User: The target is the glutaredoxin-like protein DUF836 from Marihabitans asiaticum.
Target sequence: MSARHRAAMTGWQPGATISVISRDGCHLCDDVEGVVARVAADLDVRWERVDVDADPELVERYGEEVPVTFVGGRQHDYWRIDEARLRAAVADLPSS
Starting minibinder sequence: MEEEIREFLRKYLPGELEEKFEVFMEILRRYASEEEEREFLGFAFRLVKRALKELRNSEDKEAVLERMEEKFHFFFDVVEEFFVLQ

Predicted structure:
Amino acid sequence: MSARHRAAMTGWQPGATISVISRDGCHLCDDVEGVVARVAADLDVRWERVDVDADPELVERYGEEVPVTFVGGRQHDYWRIDEARLRAAVADLPSS
Amino acid sequence: MEEEIREFLRKYLPGELEEKFEVFMEILRRYASEEEEREFLGFAFRLVKRALKELRNSEDKEAVLERMEEKFHFFFDVVEEFFVLQ
Repeated sequence: MSARHRAAMTGWQPGATISVISRDGCHLCDDVEGVVARVAADLDVRWERVDVDADPELVERYGEEVPVTFVGGRQHDYWRIDEARLRAAVADLPSS
Repeated sequence: MEEEIREFLRKYLPGELEEKFEVFMEILRRYASEEEEREFLGFAFRLVKRALKELRNSEDKEAVLERMEEKFHFFFDVVEEFFVLQ
């Protein structure tokens, strides 16, 4: 069974340059959101927080991996965030 | 939850993860608030429950265990970074 089958079953898609799937009362999530908010402000890009518990499909897919960070629609990291890597990933995004 | 995680690791993923779990518990004891301890111990317990569910449902149990071993290593590393290295 491949990641392709899993991905094809989800309806949710990242809606911002940086998206964080997060949970209330989660200390790892708070930490990642702080880093993401700072980087997004510095680089003048949109970011969004997505509540994993508002969508049962997100819980099934990502519930054990929150916080999950997406950059440019691609999964970037989970549980952990490295500010330098995040900045590089945003910088590498194609210009439109 | 602590003993259930320990027994899972001993039975299914013996070796380094058993030792890393004891380090993880020591980190929580020394550095975590009561709320944080419940949160991170609960997370580890849910990884065990996910692993057991996947083992029951999978035709390739070795692949499940290999993936879960990588996840446990990563999770324990993240916890150490969260409390000790940052």

Model: All structures and binding outcomes here are computed by a structure prediction model, and none has been measured in an experiment.

User: What does F83L do, in the binder's helix 4?

Model: This mutant is predicted to bind better than the starting design and becomes the baseline. Neither Phe83 nor Leu83 keeps steady contact with the target, and the binder's Arg50 loses its salt bridge to the target's Glu60, so the contacts do not explain the gain.

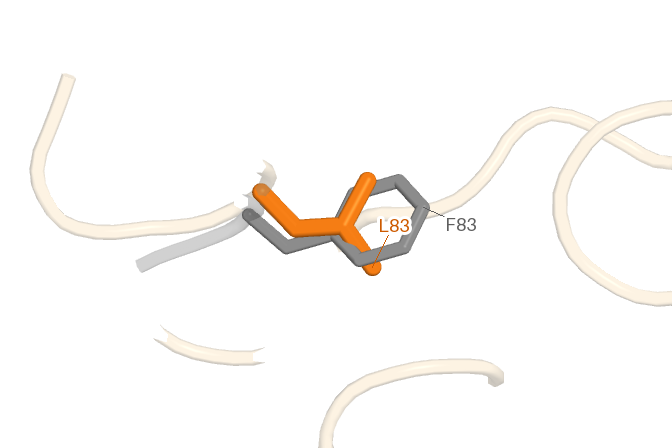
F83L, with the old side chain in gray and the new in orange; target residues are blue in close-ups, but none is near enough to appear here. Only one of the repeated predictions is pictured each time, with dashes for its possible hydrogen bonds; the text follows the consensus of the predictions, so the two can differ.

User: What about K71I, in the same helix?

Model: It is predicted to diminish binding sharply, so the baseline stays. Lys71 forms a salt bridge with the target's Glu65, which isoleucine gives up while packing against the target's Trp79. The binder's Arg50 switches its salt bridge from Glu64 to Glu65. The new hydrophobic contact seems a poor trade for a positive charge beside this acidic loop.

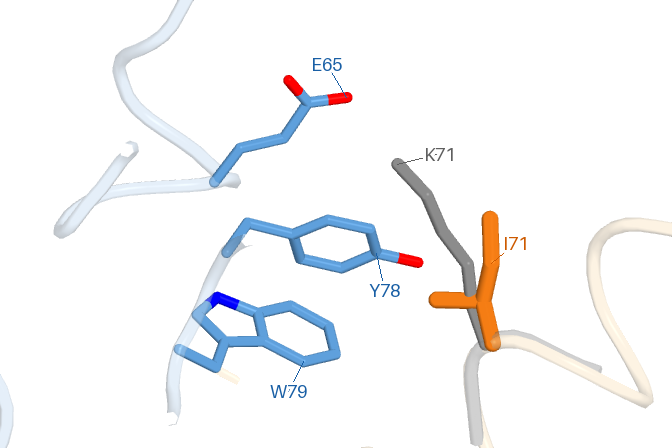
K71I with the target's Glu65, Tyr78 and Trp79.

User: How does F43M fare, in helix 3?

Model: The calculation favors it, and the baseline becomes F43M+F83L. Phe43 only grazes the target's Glu64, Val66 and Trp79, whereas Met43 rests against the target's Leu28. A flexible hydrophobic chain may settle where a rigid ring cannot.

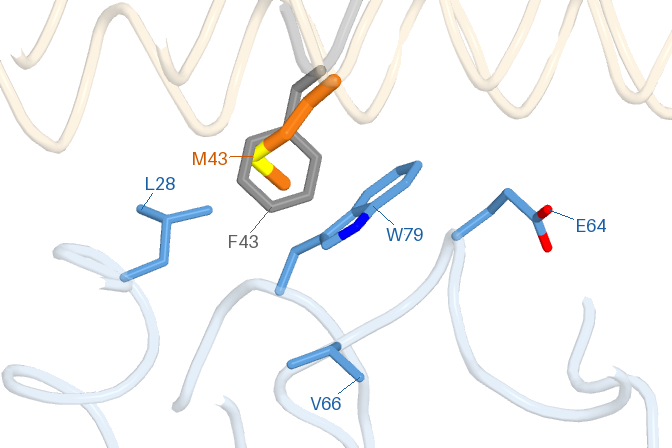
F43M with the target's Leu28, Glu64, Val66 and Trp79.

User: And F75V, in helix 4?

Model: That mutant is inferior by the score and is set aside. Valine, like phenylalanine, contacts the target's Trp79, but probably covers less of its broad ring. The binder's Lys71 also stops packing against the target's Glu65. The binder's Met43 now reaches Trp79 and its Glu39 gains a hydrogen bond to the backbone of the target's Leu28, apparently without making up the loss.

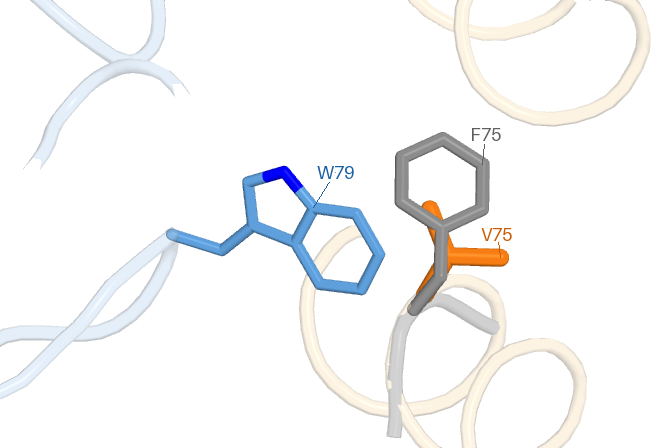
F75V with the target's Trp79.

User: What happens with L47Y, in helix 3?

Model: It is predicted to bind far worse than the baseline. Leu47 lies against the target's Trp79, while Tyr47 finds no lasting contact, and the binder's Lys71 no longer packs against the target's Glu65. The longer, stiffer tyrosine probably does not fit the space that leucine fills.

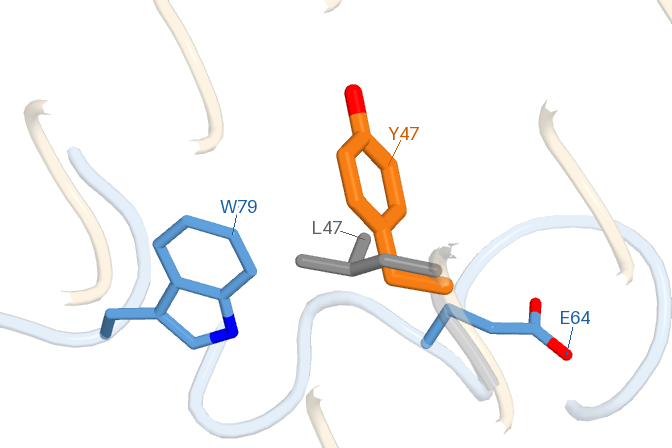
L47Y with the target's Glu64 and Trp79.

User: How does F82S compare, in helix 4?

Model: The calculation disfavors it. Phe82 spans the target's His27, Leu28 and Asp31, but serine only brushes Leu28 and Asp31. The binder's Glu35 also loses its contact with His27. A small polar side chain likely leaves this face of the target's helix uncovered.

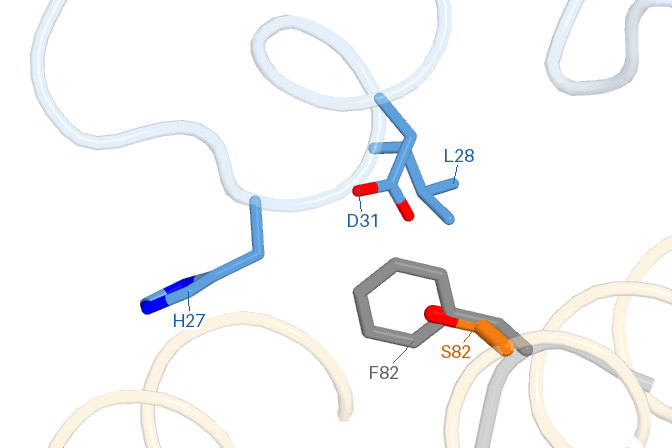
F82S with the target's His27, Leu28 and Asp31.

User: What is the outcome for V78Y, also in helix 4?

Model: By the score it is far inferior to the baseline. The new tyrosine touches the same target residues as valine: Leu28, Trp79 and Arg80. Although the binder's Met43 gains contact with Trp79, its Glu81 loses the salt bridge to Arg80 and its Lys71 stops packing against the target's Glu65. This suggests that a bulky ring in a snug site displaces the contacts around it.

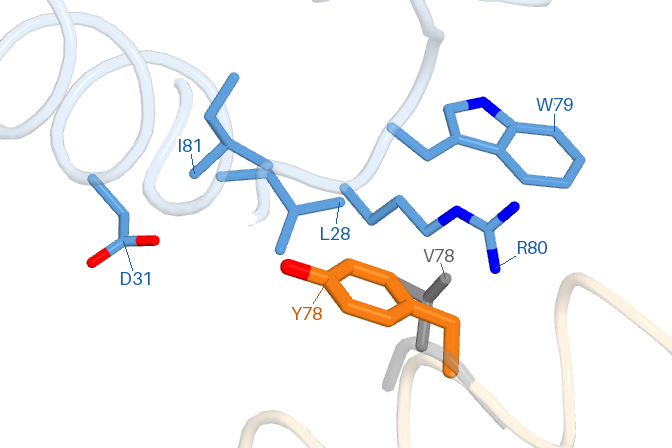
V78Y with the target's Leu28, Asp31, Trp79, Arg80 and Ile81.

User: What does E39L do, in helix 3?

Model: It is predicted to diminish binding. Glu39 sits against the target's Cys26 and His27, and hydrogen-bonds to both the backbone and the side chain of His27. Leucine keeps the packing but has no polar group for those bonds, which is the likely cost.

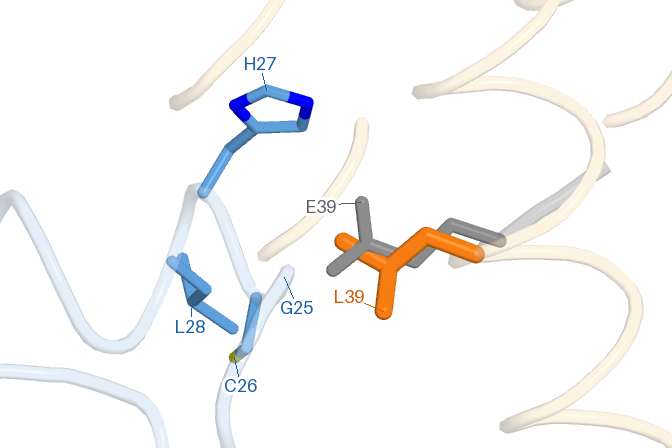
E39L with the target's Gly25, Cys26, His27 and Leu28.

User: And V78T?

Model: It scores about level with the baseline, so Val78 stays. Threonine keeps valine's contacts with the target's Leu28, Trp79 and Arg80, and adds a hydrogen bond to Arg80. The two side chains have nearly the same shape, so, taken with the tyrosine result, size seems to matter more here than polarity.

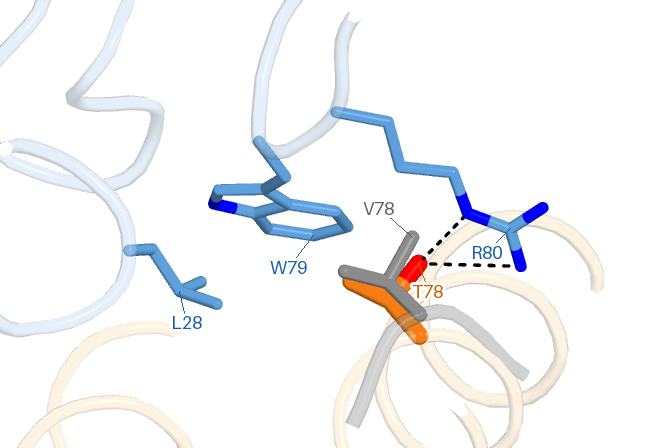
V78T with the target's Leu28, Trp79 and Arg80.

User: How does F75R turn out?

Model: This mutant is predicted to bind much worse. The model cannot place it on the target with confidence, so there are no reliable new contacts to describe. Phe75 lies against the target's Trp79, and the losses with both valine and arginine suggest that the spot suits a large nonpolar side chain.

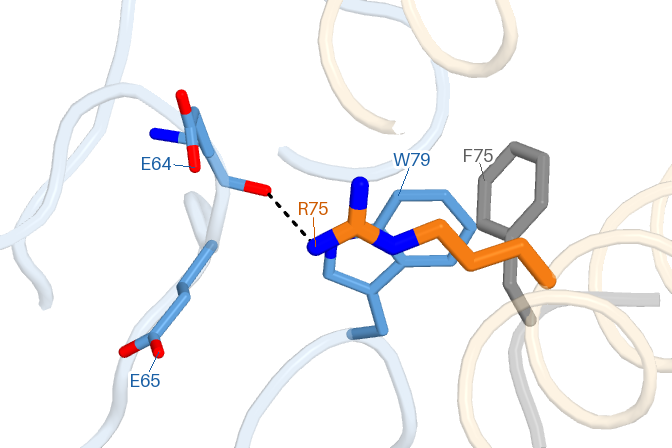
F75R with the target's Glu64, Glu65 and Trp79.

User: What about K71L?

Model: The calculation disfavors it. In the baseline, Lys71 packs against the target's Glu65 and Tyr78 and forms a salt bridge with Glu65. Leucine keeps Tyr78 and picks up Trp79, but lets go of Glu65. As with isoleucine, contact with the tryptophan does not appear to replace the charge pair.

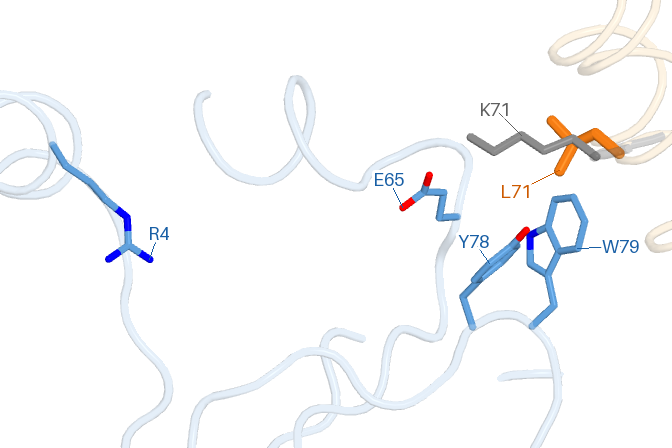
K71L with the target's Arg4, Glu65, Tyr78 and Trp79.

User: How does E39D fare?

Model: It is predicted to boost binding, making E39D+F43M+F83L the baseline. Asp39 retains glutamate's packing on the target's Cys26 and His27 and its hydrogen bonds to His27, while the binder's Glu35 loses its packing on that histidine. The contacts alone do not explain the gain, though a shorter side chain may give up less freedom in forming the same bonds.

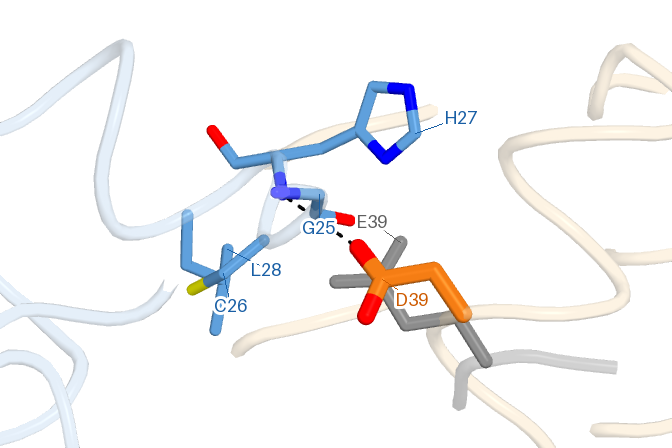
E39D with the target's Gly25, Cys26, His27 and Leu28.

User: What does K53R do, in helix 3?

Model: Predicted binding is about unchanged, and Lys53 is kept. Lysine forms a salt bridge with the target's Glu60, and arginine forms one with Glu64 instead. Either positive side chain seems able to find a partner on this acidic patch.

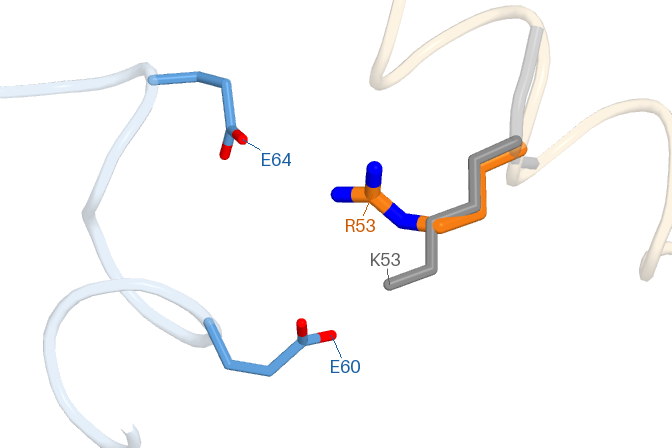
K53R with the target's Glu60 and Glu64.

User: And E36A, in the same helix?

Model: The calculation has no real preference, so the baseline stands. Alanine touches the target's His27 just as Glu36 does. The contact probably comes from the base of the side chain, with the carboxylate adding little.

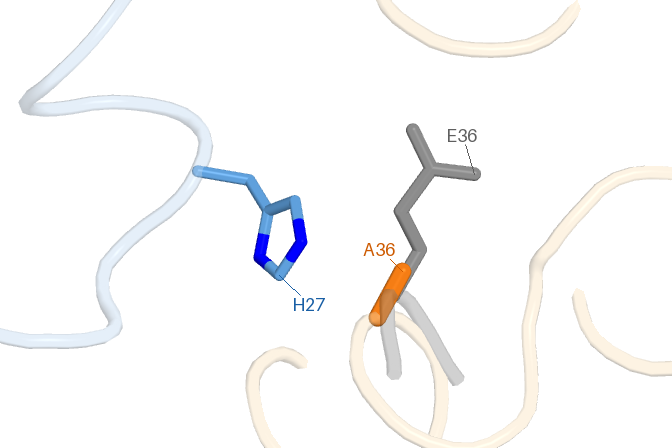
E36A with the target's His27.

User: What happens with R46G, also in helix 3?

Model: It is roughly equal to the baseline by the score and is not carried forward. Arg46 sits near the target's Arg23, a like charge, while glycine only skims the target's Glu64. Elsewhere, the binder's Asp39 stops packing against the target's Cys26, and its Met43 against the target's Leu28. Any relief from repulsion may be offset by those losses, or by glycine's tendency to loosen a helix.

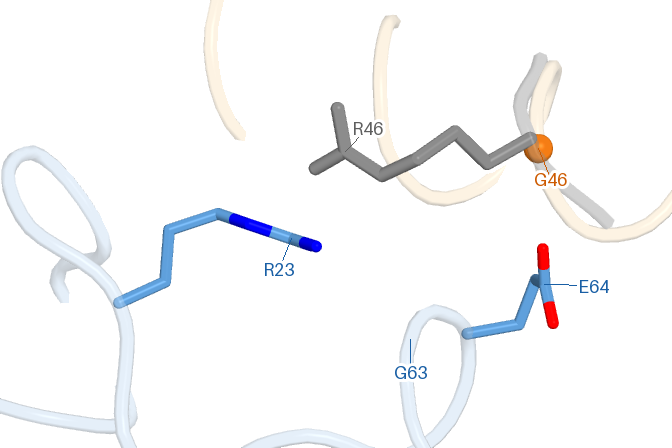
R46G with the target's Arg23, Gly63 and Glu64.

User: How does E35L compare?

Model: It is predicted to bind far worse, leaving the baseline as it is. Glu35, in helix 3, has only a glancing contact with the target's His27, and leucine has no consistent contact at all. The binder's Asp39 stops packing against His27, while its Arg46 gains contact with the target's Glu64. The binder may shift around His27, but these small changes do not readily explain so large a drop.

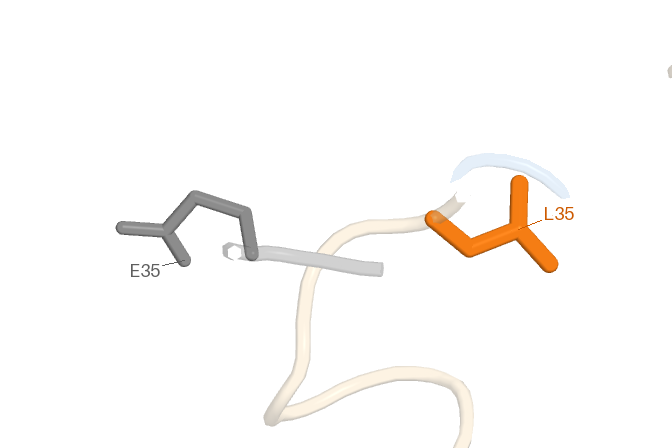
E35L, with the old binder laid onto the new pose and no target residue near enough to be drawn.

User: What about F40H, in helix 3?

Model: The calculation rates it about the same as the baseline, so Phe40 stays. Histidine lies against the target's Leu28 as phenylalanine does, and the binder's Glu35 regains its packing on the target's His27. A smaller, more polar ring seems adequate here.

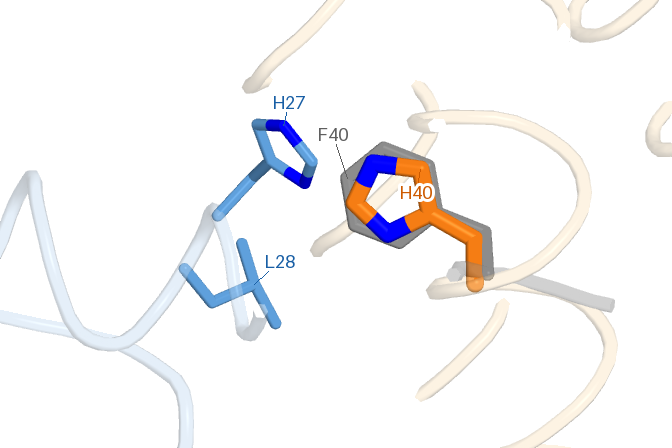
F40H with the target's His27 and Leu28.

User: And F82L?

Model: This substitution is predicted to diminish binding and is not kept. Leucine holds on to the target's Leu28 and Asp31 but loses His27, which the binder's Phe40 now touches. Since serine also loses His27, the reach of the phenyl ring appears to matter, beyond hydrophobicity alone.

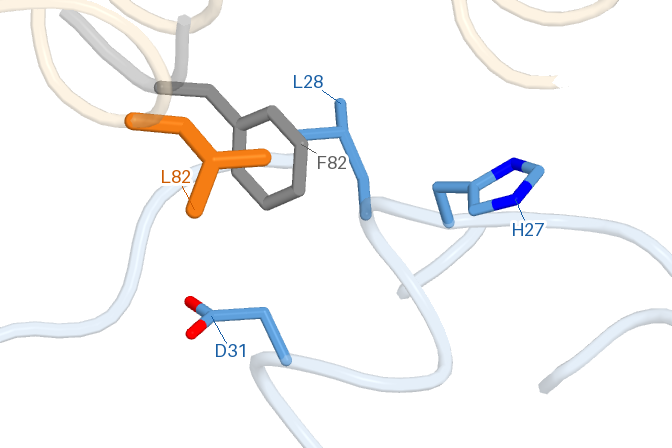
F82L with the target's His27, Leu28 and Asp31.

User: Which design is best overall?

Model: The best is E39D+F43M+F83L, which is predicted to bind far better than the starting design and has a confidently modelled interface.
Its sequence is: MEEEIREFLRKYLPGELEEKFEVFMEILRRYASEEEERDFLGMAFRLVKRALKELRNSEDKEAVLERMEEKFHFFFDVVEEFLVLQ

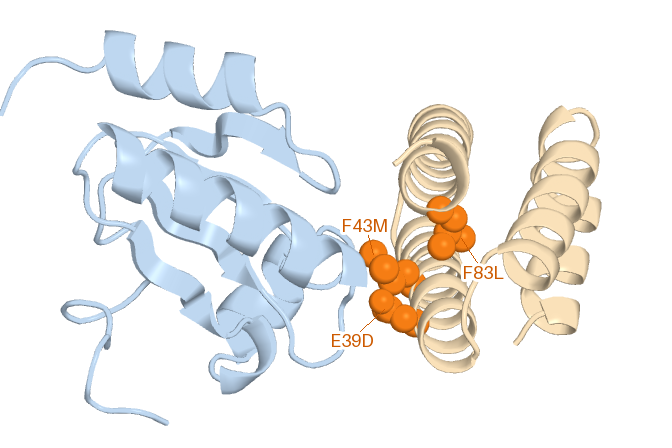
The whole final complex, with the target in pale blue, the binder in pale orange and the side chains that differ from the start as orange spheres.

User: What does this target want from a binder?

Model: The predictions favor well-fitted hydrophobic side chains from helices 3 and 4 over the target's Leu28 and Trp79. On the binder, that means flexible methionine at 43, leucine at 47, large rings at 75 and 82, and compact valine or threonine at 78. Phe74 also lies across the target's Tyr78, Trp79 and Arg80, though no substitution tests it.

Around that core, they favor complementary polar groups. Binder position 39 does best with aspartate hydrogen-bonding to the target's His27, and position 71 with lysine paired to the target's Glu65. The binder's Arg50 and Lys53 meet the acidic patch at Glu60 and Glu64, and its Glu81 pairs with the target's Arg80, although the need for those charges is not tested directly. Binder positions 36, 40, 46 and 53 tolerate the substitutions tried. Leucine at 83 and glutamate at 35 are preferred for reasons the contacts leave unclear.

The calculation disfavors tyrosine at binder positions 47 and 78, smaller side chains at 75 and 82, arginine at 75, and nonpolar replacements for the charged residues at 35, 39 and 71.